A minibinder against a DUF7691 domain from Gimesia

An asparagine in a surface loop marked the center of this site on the DUF7691 domain-containing protein from Gimesia, with tyrosines to one side and a proline farther along the loop. A 72-residue minibinder addressed this surface with two helices. All structures and outcomes described here came from computation, and no affinity was measured.

Target sequence: MSYSLVVYLVDQNQISRVVNSKDSDLFNELKEHFLDEHDEDEWEEEDFNVKTGLEHLVSGAPISEEDRHMVGYGLEYLCQFVGGETMDTDRFASVHYDFLEKVKYVLPLVNRGAPIPTISLGDDFPYIGYLTRDECKKLSVETEELEHPDQGILLAQNDFFKWVDAAASENKDLIGFYY

Starting binder sequence: GVSEEEAEEIVAYLEQTEKNKEQLAEIINEKKESGGPFTEEELHKIYMLKLQIKSKIELIEEILEEIKKRNQ

Here is the predicted structure of the unmutated complex.
Amino acid sequence: MSYSLVVYLVDQNQISRVVNSKDSDLFNELKEHFLDEHDEDEWEEEDFNVKTGLEHLVSGAPISEEDRHMVGYGLEYLCQFVGGETMDTDRFASVHYDFLEKVKYVLPLVNRGAPIPTISLGDDFPYIGYLTRDECKKLSVETEELEHPDQGILLAQNDFFKWVDAAASENKDLIGFYY
Amino acid sequence: GVSEEEAEEIVAYLEQTEKNKEQLAEIINEKKESGGPFTEEELHKIYMLKLQIKSKIELIEEILEEIKKRNQ
């Protein structure tokens, strides 16, 4: 069982302003932005859609436990909507959790939970994590050259610290999705 | 003191932790009934739930440590 990590460099405050805003004009703007890039029938896909997750995120609409994974898809779309930049995660494509454990610095981006404490996520994909800009600034100052006998692990650790350095430099946050 | 925001965050993390513990117990109870070794999918879910619980406990501890420092 192998899955991929995607990481966004994003201003988490812009995500926070959308969540529980109860702003129907904003919700319509999100829909129109989605339809600029996607077919209308993708908005309401029965099993996997952004609409259900965004309704819950924006308004606090009730959501069944069976649909709760759609909150994660909605949150990822919010990262895109606010202009989040994807990091180079090629070394984390189709990886097993044993690999993630070996690159232990990455774990907060894998399954720490939503960056907003009141968002309740499901027990299924996508798994979500984050690092705040303050955490990235601390990590960027305190990093030391890492040593590992496995070259793949070492290179993956170096990529993680490149993301951390970008977040610290740009005063932005990291949000990860593992699916 | 504890701010209203800090209290709300701690409560949210505690509630999420209890949900994670219930989900973990469900996996274990279902395995007891079905028998056999854990599947790779079950081990993956167990690992992810354990990681979530650990992360939320650490977040709560950070908030409590800040409160403790502020009360000195």

The asparagine was target N111, approached by M48, L51 and Q52 of binder helix 2. The same helix ran from target H96 and Y97 at one end to R112 at the other, while helix 1 lay along the target loop from P117 to D123. Each mutant was made from the running best and compared with it. All mutations were in the binder.

The first mutant was K45→R in helix 2, where the lysine only grazed target D123 and Y127. The variant showed essentially unchanged predicted binding to the target. The arginine formed a salt bridge with D123, but an exposed ion pair may gain little more than it costs to strip water from the charges. The lysine was retained.

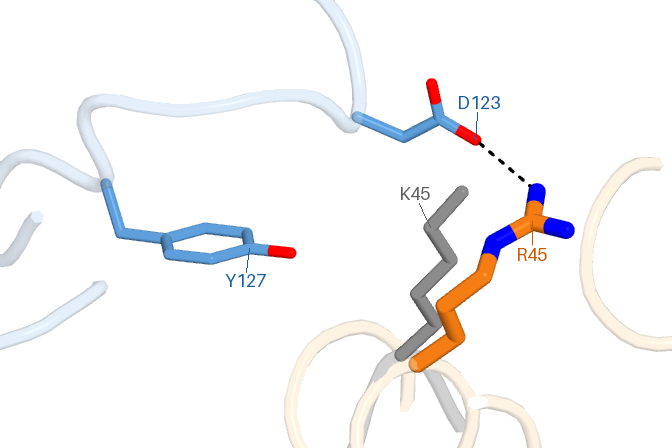
K45→R beside target D123 and Y127, with the old side chain in gray, the new one in orange and target residues in blue. These views use one predicted model apiece and draw its polar contacts as dashes; the description keeps to bonds found in a majority of the models.

The next mutant combined Y13→W and L51→M. Y13, in helix 1, rested on target P117, and L51, in helix 2, lay against target L107 and N111. For this binder, the modelled association was strongly disfavored relative to the running best. No reliable docking arrangement emerged, and the pair was dropped. The larger ring or the longer, more flexible methionine might have fitted poorly, but their effects could not be separated.

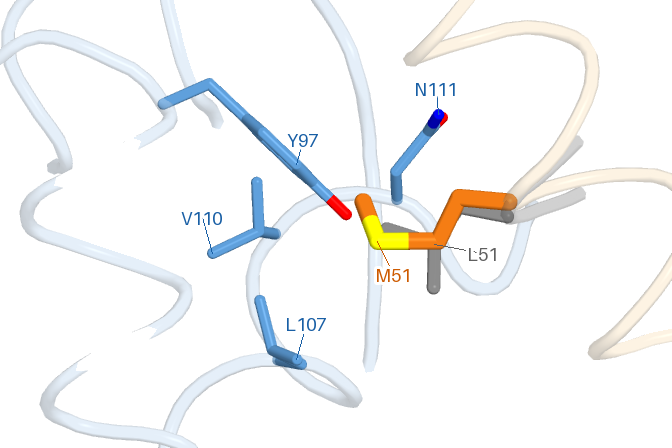
L51→M among target Y97, L107, V110 and N111.

H44→W and L59→W placed tryptophans toward opposite ends of helix 2. H44 sat among target Y3, Y97 and F125, while L59 leaned on target R112. The call for this pair was that predicted binding went sharply down. The binder could not be placed with confidence, and neither mutation was kept. An indole may have been too large for the aromatic enclosure around H44, although position 59 could also have been responsible.

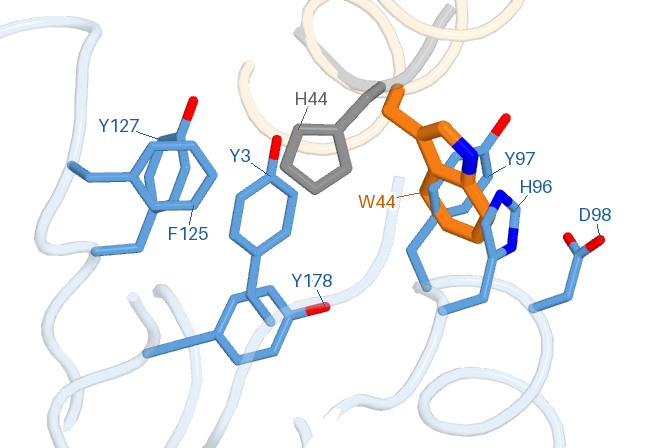
H44→W, laid onto the earlier design's pose, with target Y3, H96, Y97, D98, F125, Y127 and Y178.

Y13→M was then paired with M48→F. Y13 covered target P117, and M48 reached from the middle of helix 2 to target V110, N111, Y127 and Y178, with a backbone hydrogen bond to N111. The variant showed greatly reduced predicted binding and was discarded. Its position on the target was uncertain. Aromatic rings stack well on proline, and methionine can bend into spaces that exclude a rigid ring, so either mutation offered a plausible cause.

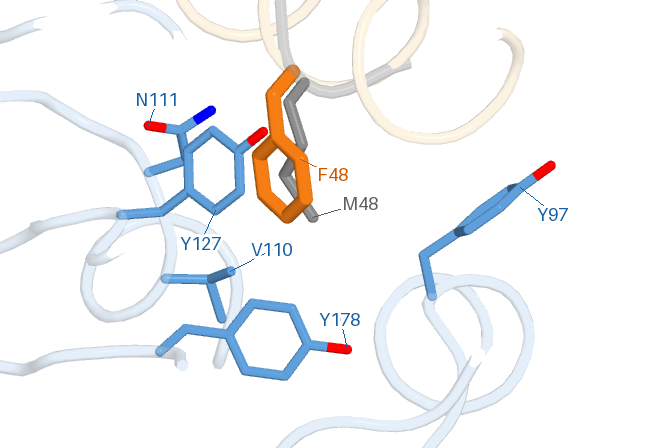
M48→F, laid onto the earlier design's pose, with target Y97, V110, N111, Y127 and Y178.

Y47→F removed a hydroxyl from helix 2. The tyrosine lay against target Y97 and E101 and was hydrogen bonded to E101. For the binder carrying this mutation, the computed association was favored over the running best. The phenylalanine kept both neighbors and also reached target L107. Hydrogen bonds appeared elsewhere, from binder Q23, H44 and K45 to target D123, Y178 and Y127, respectively. Freed from its polar partner, the ring probably settled into a more hydrophobic position and let the binder seat better. This mutant became the running best.

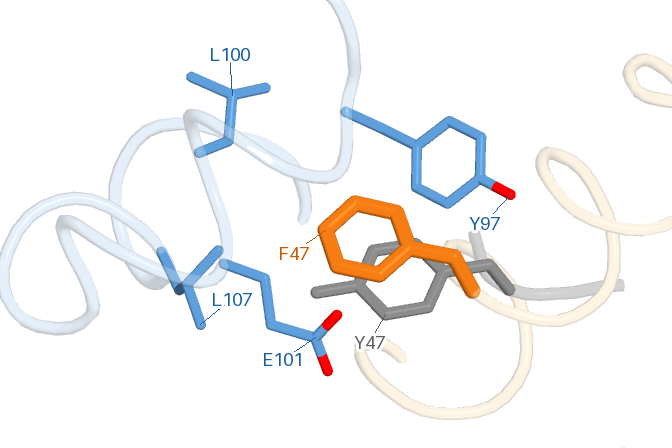
Y47→F beside target Y97, L100, E101 and L107.

E40→H altered the start of helix 2, where the glutamate was hydrogen bonded to target H96. Predicted binding fell steeply. No trustworthy complex was obtained, and the glutamate stayed. Since this was a lone mutation, the loss belonged to position 40, and it suggested that an imidazole could not replace the carboxylate as a partner for H96.

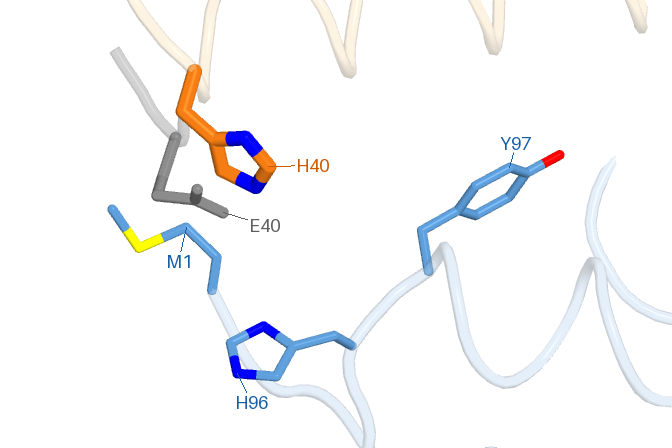
E40→H near target M1, H96 and Y97.

K19→R lengthened a basic side chain in helix 1. The lysine, initially paired with target E65, formed a salt bridge with target D123 in the running best. The variant showed about the same predicted binding. The arginine found no consistent partner, which implied that this shifting salt bridge contributed little. The mutation was not adopted.

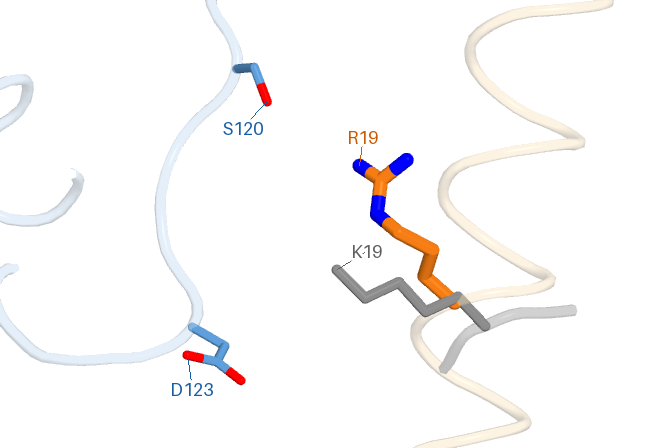
K19→R near target S120 and D123.

E40→T put a short, neutral side chain in place of the glutamate that bonded to target H96. The modelled association was disfavored relative to the running best, though less severely than with histidine. The threonine merely brushed target Y97, and binder L51 lost a contact it had been making with target V110. Both replacements lacked the reach and charge of glutamate, which probably helped to hold this end of the helix in place. E40 was again retained.

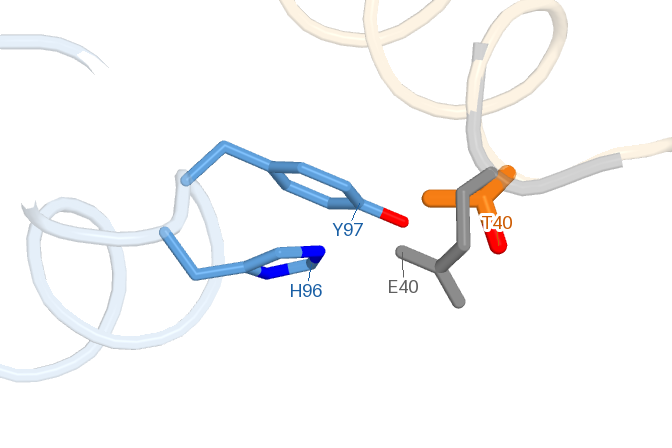
E40→T near target H96 and Y97.

L51→T and Q52→M exchanged the polar and nonpolar roles of adjacent positions in helix 2. L51 touched target L107, V110 and N111, while Q52 lay against N111 and was hydrogen bonded to it. Here the call was that predicted binding went up. T51 now supplied the hydrogen bond to N111, and M52 lay across N111 and target Y127. The asparagine thus kept a polar partner while the tyrosine gained a hydrophobic neighbor, a likely benefit that could not be assigned to either mutation alone. Both were carried forward.

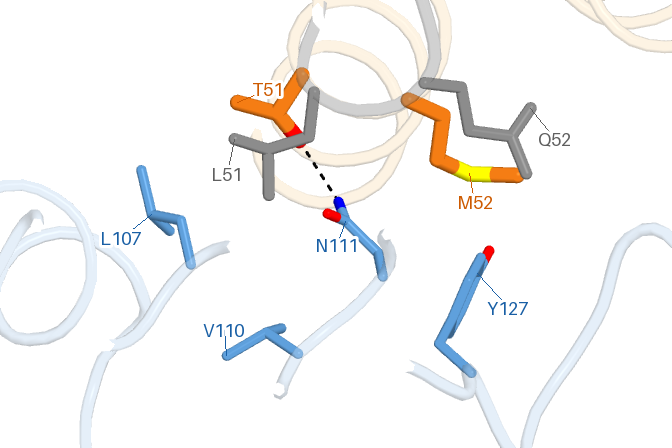
L51→T and Q52→M with target L107, V110, N111 and Y127.

L43→K introduced a charge in helix 2, where the leucine rested against target Y97. The variant showed no appreciable change in predicted binding. The lysine touched Y97 too, presumably because its methylene groups could stand in for leucine. The running best was left as it was.

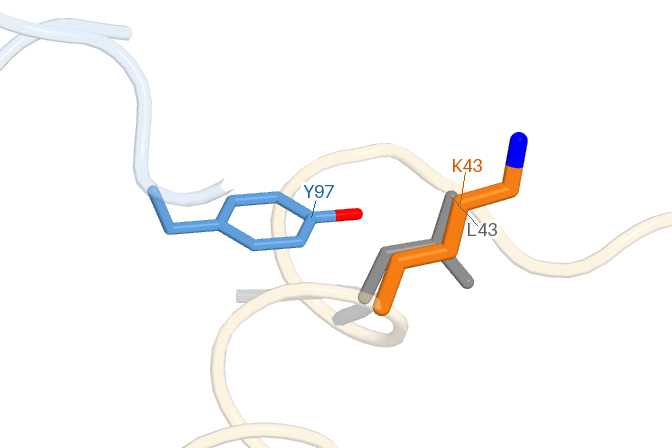
L43→K beside target Y97.

E9→A and S55→A shortened or simplified a side chain in each helix. E9 lay against target P117, and S55 had only a glancing contact with target R112. For the binder carrying both alanines, the computed association was favored over the running best. A9 still met P117, and A55 now sat against R112. Alanine stabilizes helices and presents a small nonpolar surface, which may have suited the proline ring and the aliphatic part of the arginine. The pair entered the running best, with the share due to each unknown.

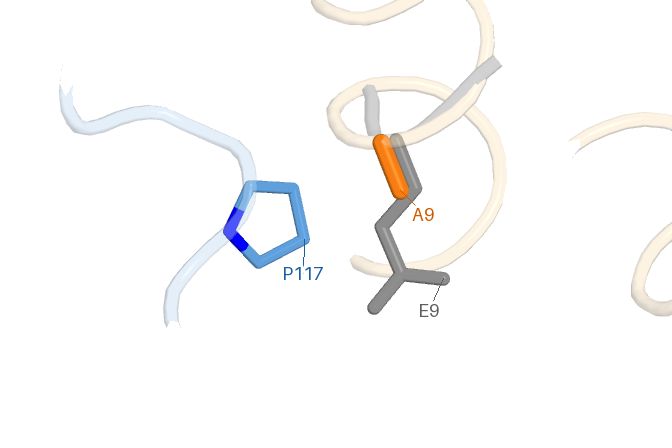
E9→A beside target P117.

M48→D and K56→S both fell in helix 2. M48 contacted target N111, Y127 and Y178, keeping its backbone hydrogen bond to N111, and K56 was hydrogen bonded to the backbone of target R112. Predicted binding was far down. The mutant had no dependable bound arrangement and was set aside. Burying a carboxylate among the tyrosines would probably have been costly, and serine was likely too short to reach the R112 backbone.

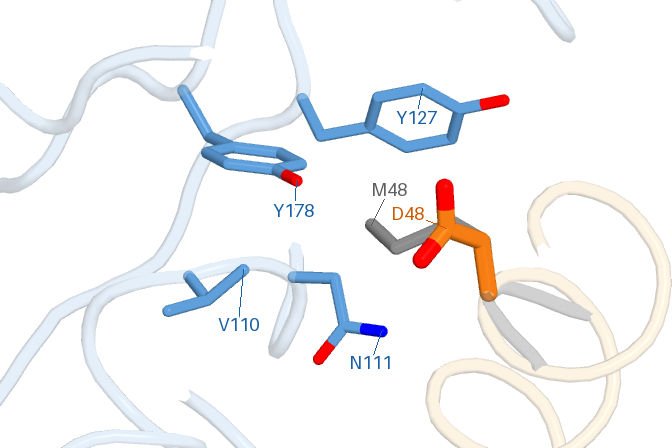
M48→D, laid onto the earlier design's pose, with target V110, N111, Y127 and Y178.

L43→K was tested again in the background containing the new alanines, where the leucine only skimmed target Y97. The variant showed little change in predicted binding. The lysine's contact was just as faint, consistent with a tolerant position at the rim of the interface. L43 remained.

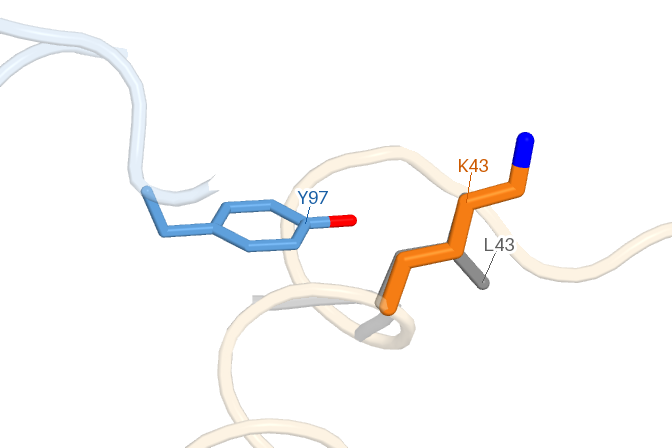
L43→K near target Y97 in the updated binder.

N20→L in helix 1 was combined with K54→V in helix 2. Neither original residue had a persistent contact with the target. The modelled association was on par with the running best. Neither replacement engaged the target either, so the added hydrophobic surface apparently went unused. The pair was not kept.

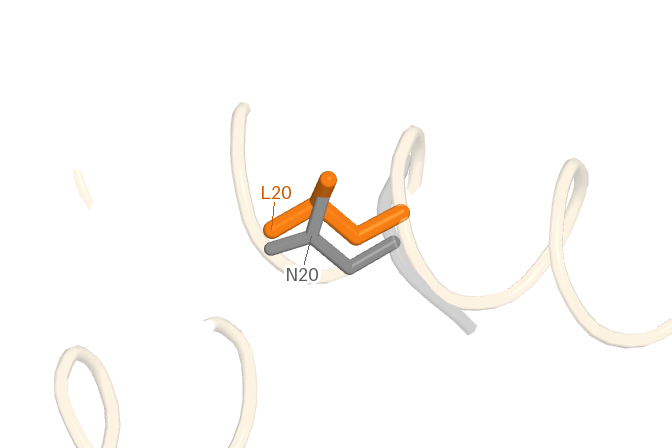
N20→L, with no target residue close enough to be drawn.

F47→I and M48→H changed neighbors in the middle of helix 2. F47 lay against target Y97, E101 and L107, and M48 against target N111, Y127 and Y178. The call was a large drop in predicted binding. I47 reached only Y97, while H48 hydrogen bonded to Y97 and touched Y127 but no longer met N111 or Y178. Binder H44 lost its hold on Y178, K45 lost a hydrogen bond to the target D123 backbone, and both E40 and H44 picked up target M1. The helix appeared to have shifted once its central hydrophobic pair was altered. Both mutations were rejected.

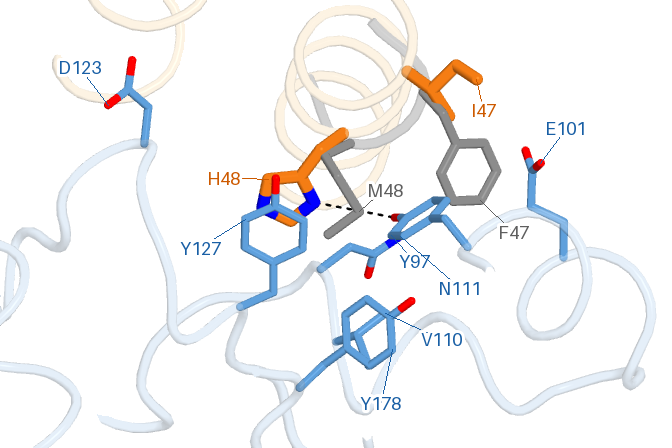
F47→I and M48→H with target Y97, E101, V110, N111, D123, Y127 and Y178.

N20→L was next combined with Q23→K, about one turn along helix 1. N20 made no regular target contact, whereas Q23 touched target D123 and was hydrogen bonded to it. The variant showed improved predicted binding. Both L20 and K23 lay against D123, and binder Q16 gained a contact with target S120. K23 formed no salt bridge, although its charge may have suited this acidic loop. Because N20→L had made no difference alongside K54→V, the gain probably required the lysine, alone or in concert with the leucine. Both were kept.

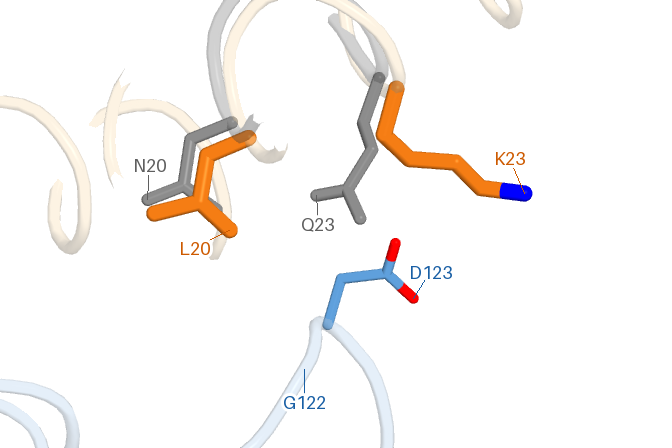
N20→L and Q23→K beside target G122 and D123.

That mutant was the best design overall, carrying E9→A, N20→L, Q23→K, Y47→F, L51→T, Q52→M and S55→A. Its predicted binding was far better than that of the starting binder, and its interface was modelled with confidence.

Final binder sequence: GVSEEEAEAIVAYLEQTEKLKEKLAEIINEKKESGGPFTEEELHKIFMLKTMIKAKIELIEEILEEIKKRNQ

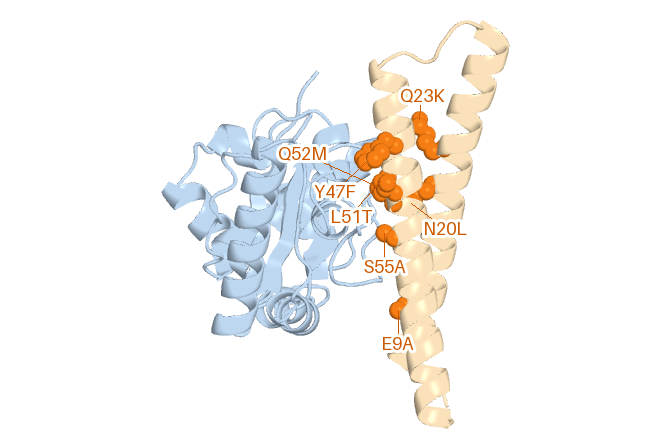
The whole final complex, with the target in pale blue, the binder in pale orange and side chains that differ from the start as orange spheres.

For this target, the predictions favored an interface carried mainly by binder helix 2. They preferred glutamate at 40 for target H96, phenylalanine over tyrosine at 47 for target Y97 and L107, and threonine at 51 with methionine at 52 around target N111 and Y127. Small alanines at 9 and 55 together suited target P117 and R112, and leucine at 20 with lysine at 23 suited the loop at target D123. Binder positions 19, 43 and 45 tolerated the basic replacements tried, without gain.

The predictions argued against histidine or threonine at binder position 40, and for keeping the flexible, nonpolar M48, the compact aromatic H44 and the ring of Y13. Every mutant that replaced one of those three fared much worse, although each carried a second mutation that could have shared the blame. The patterns to avoid appeared to be bulkier rings at established contacts and polar or charged groups in the hydrophobic center.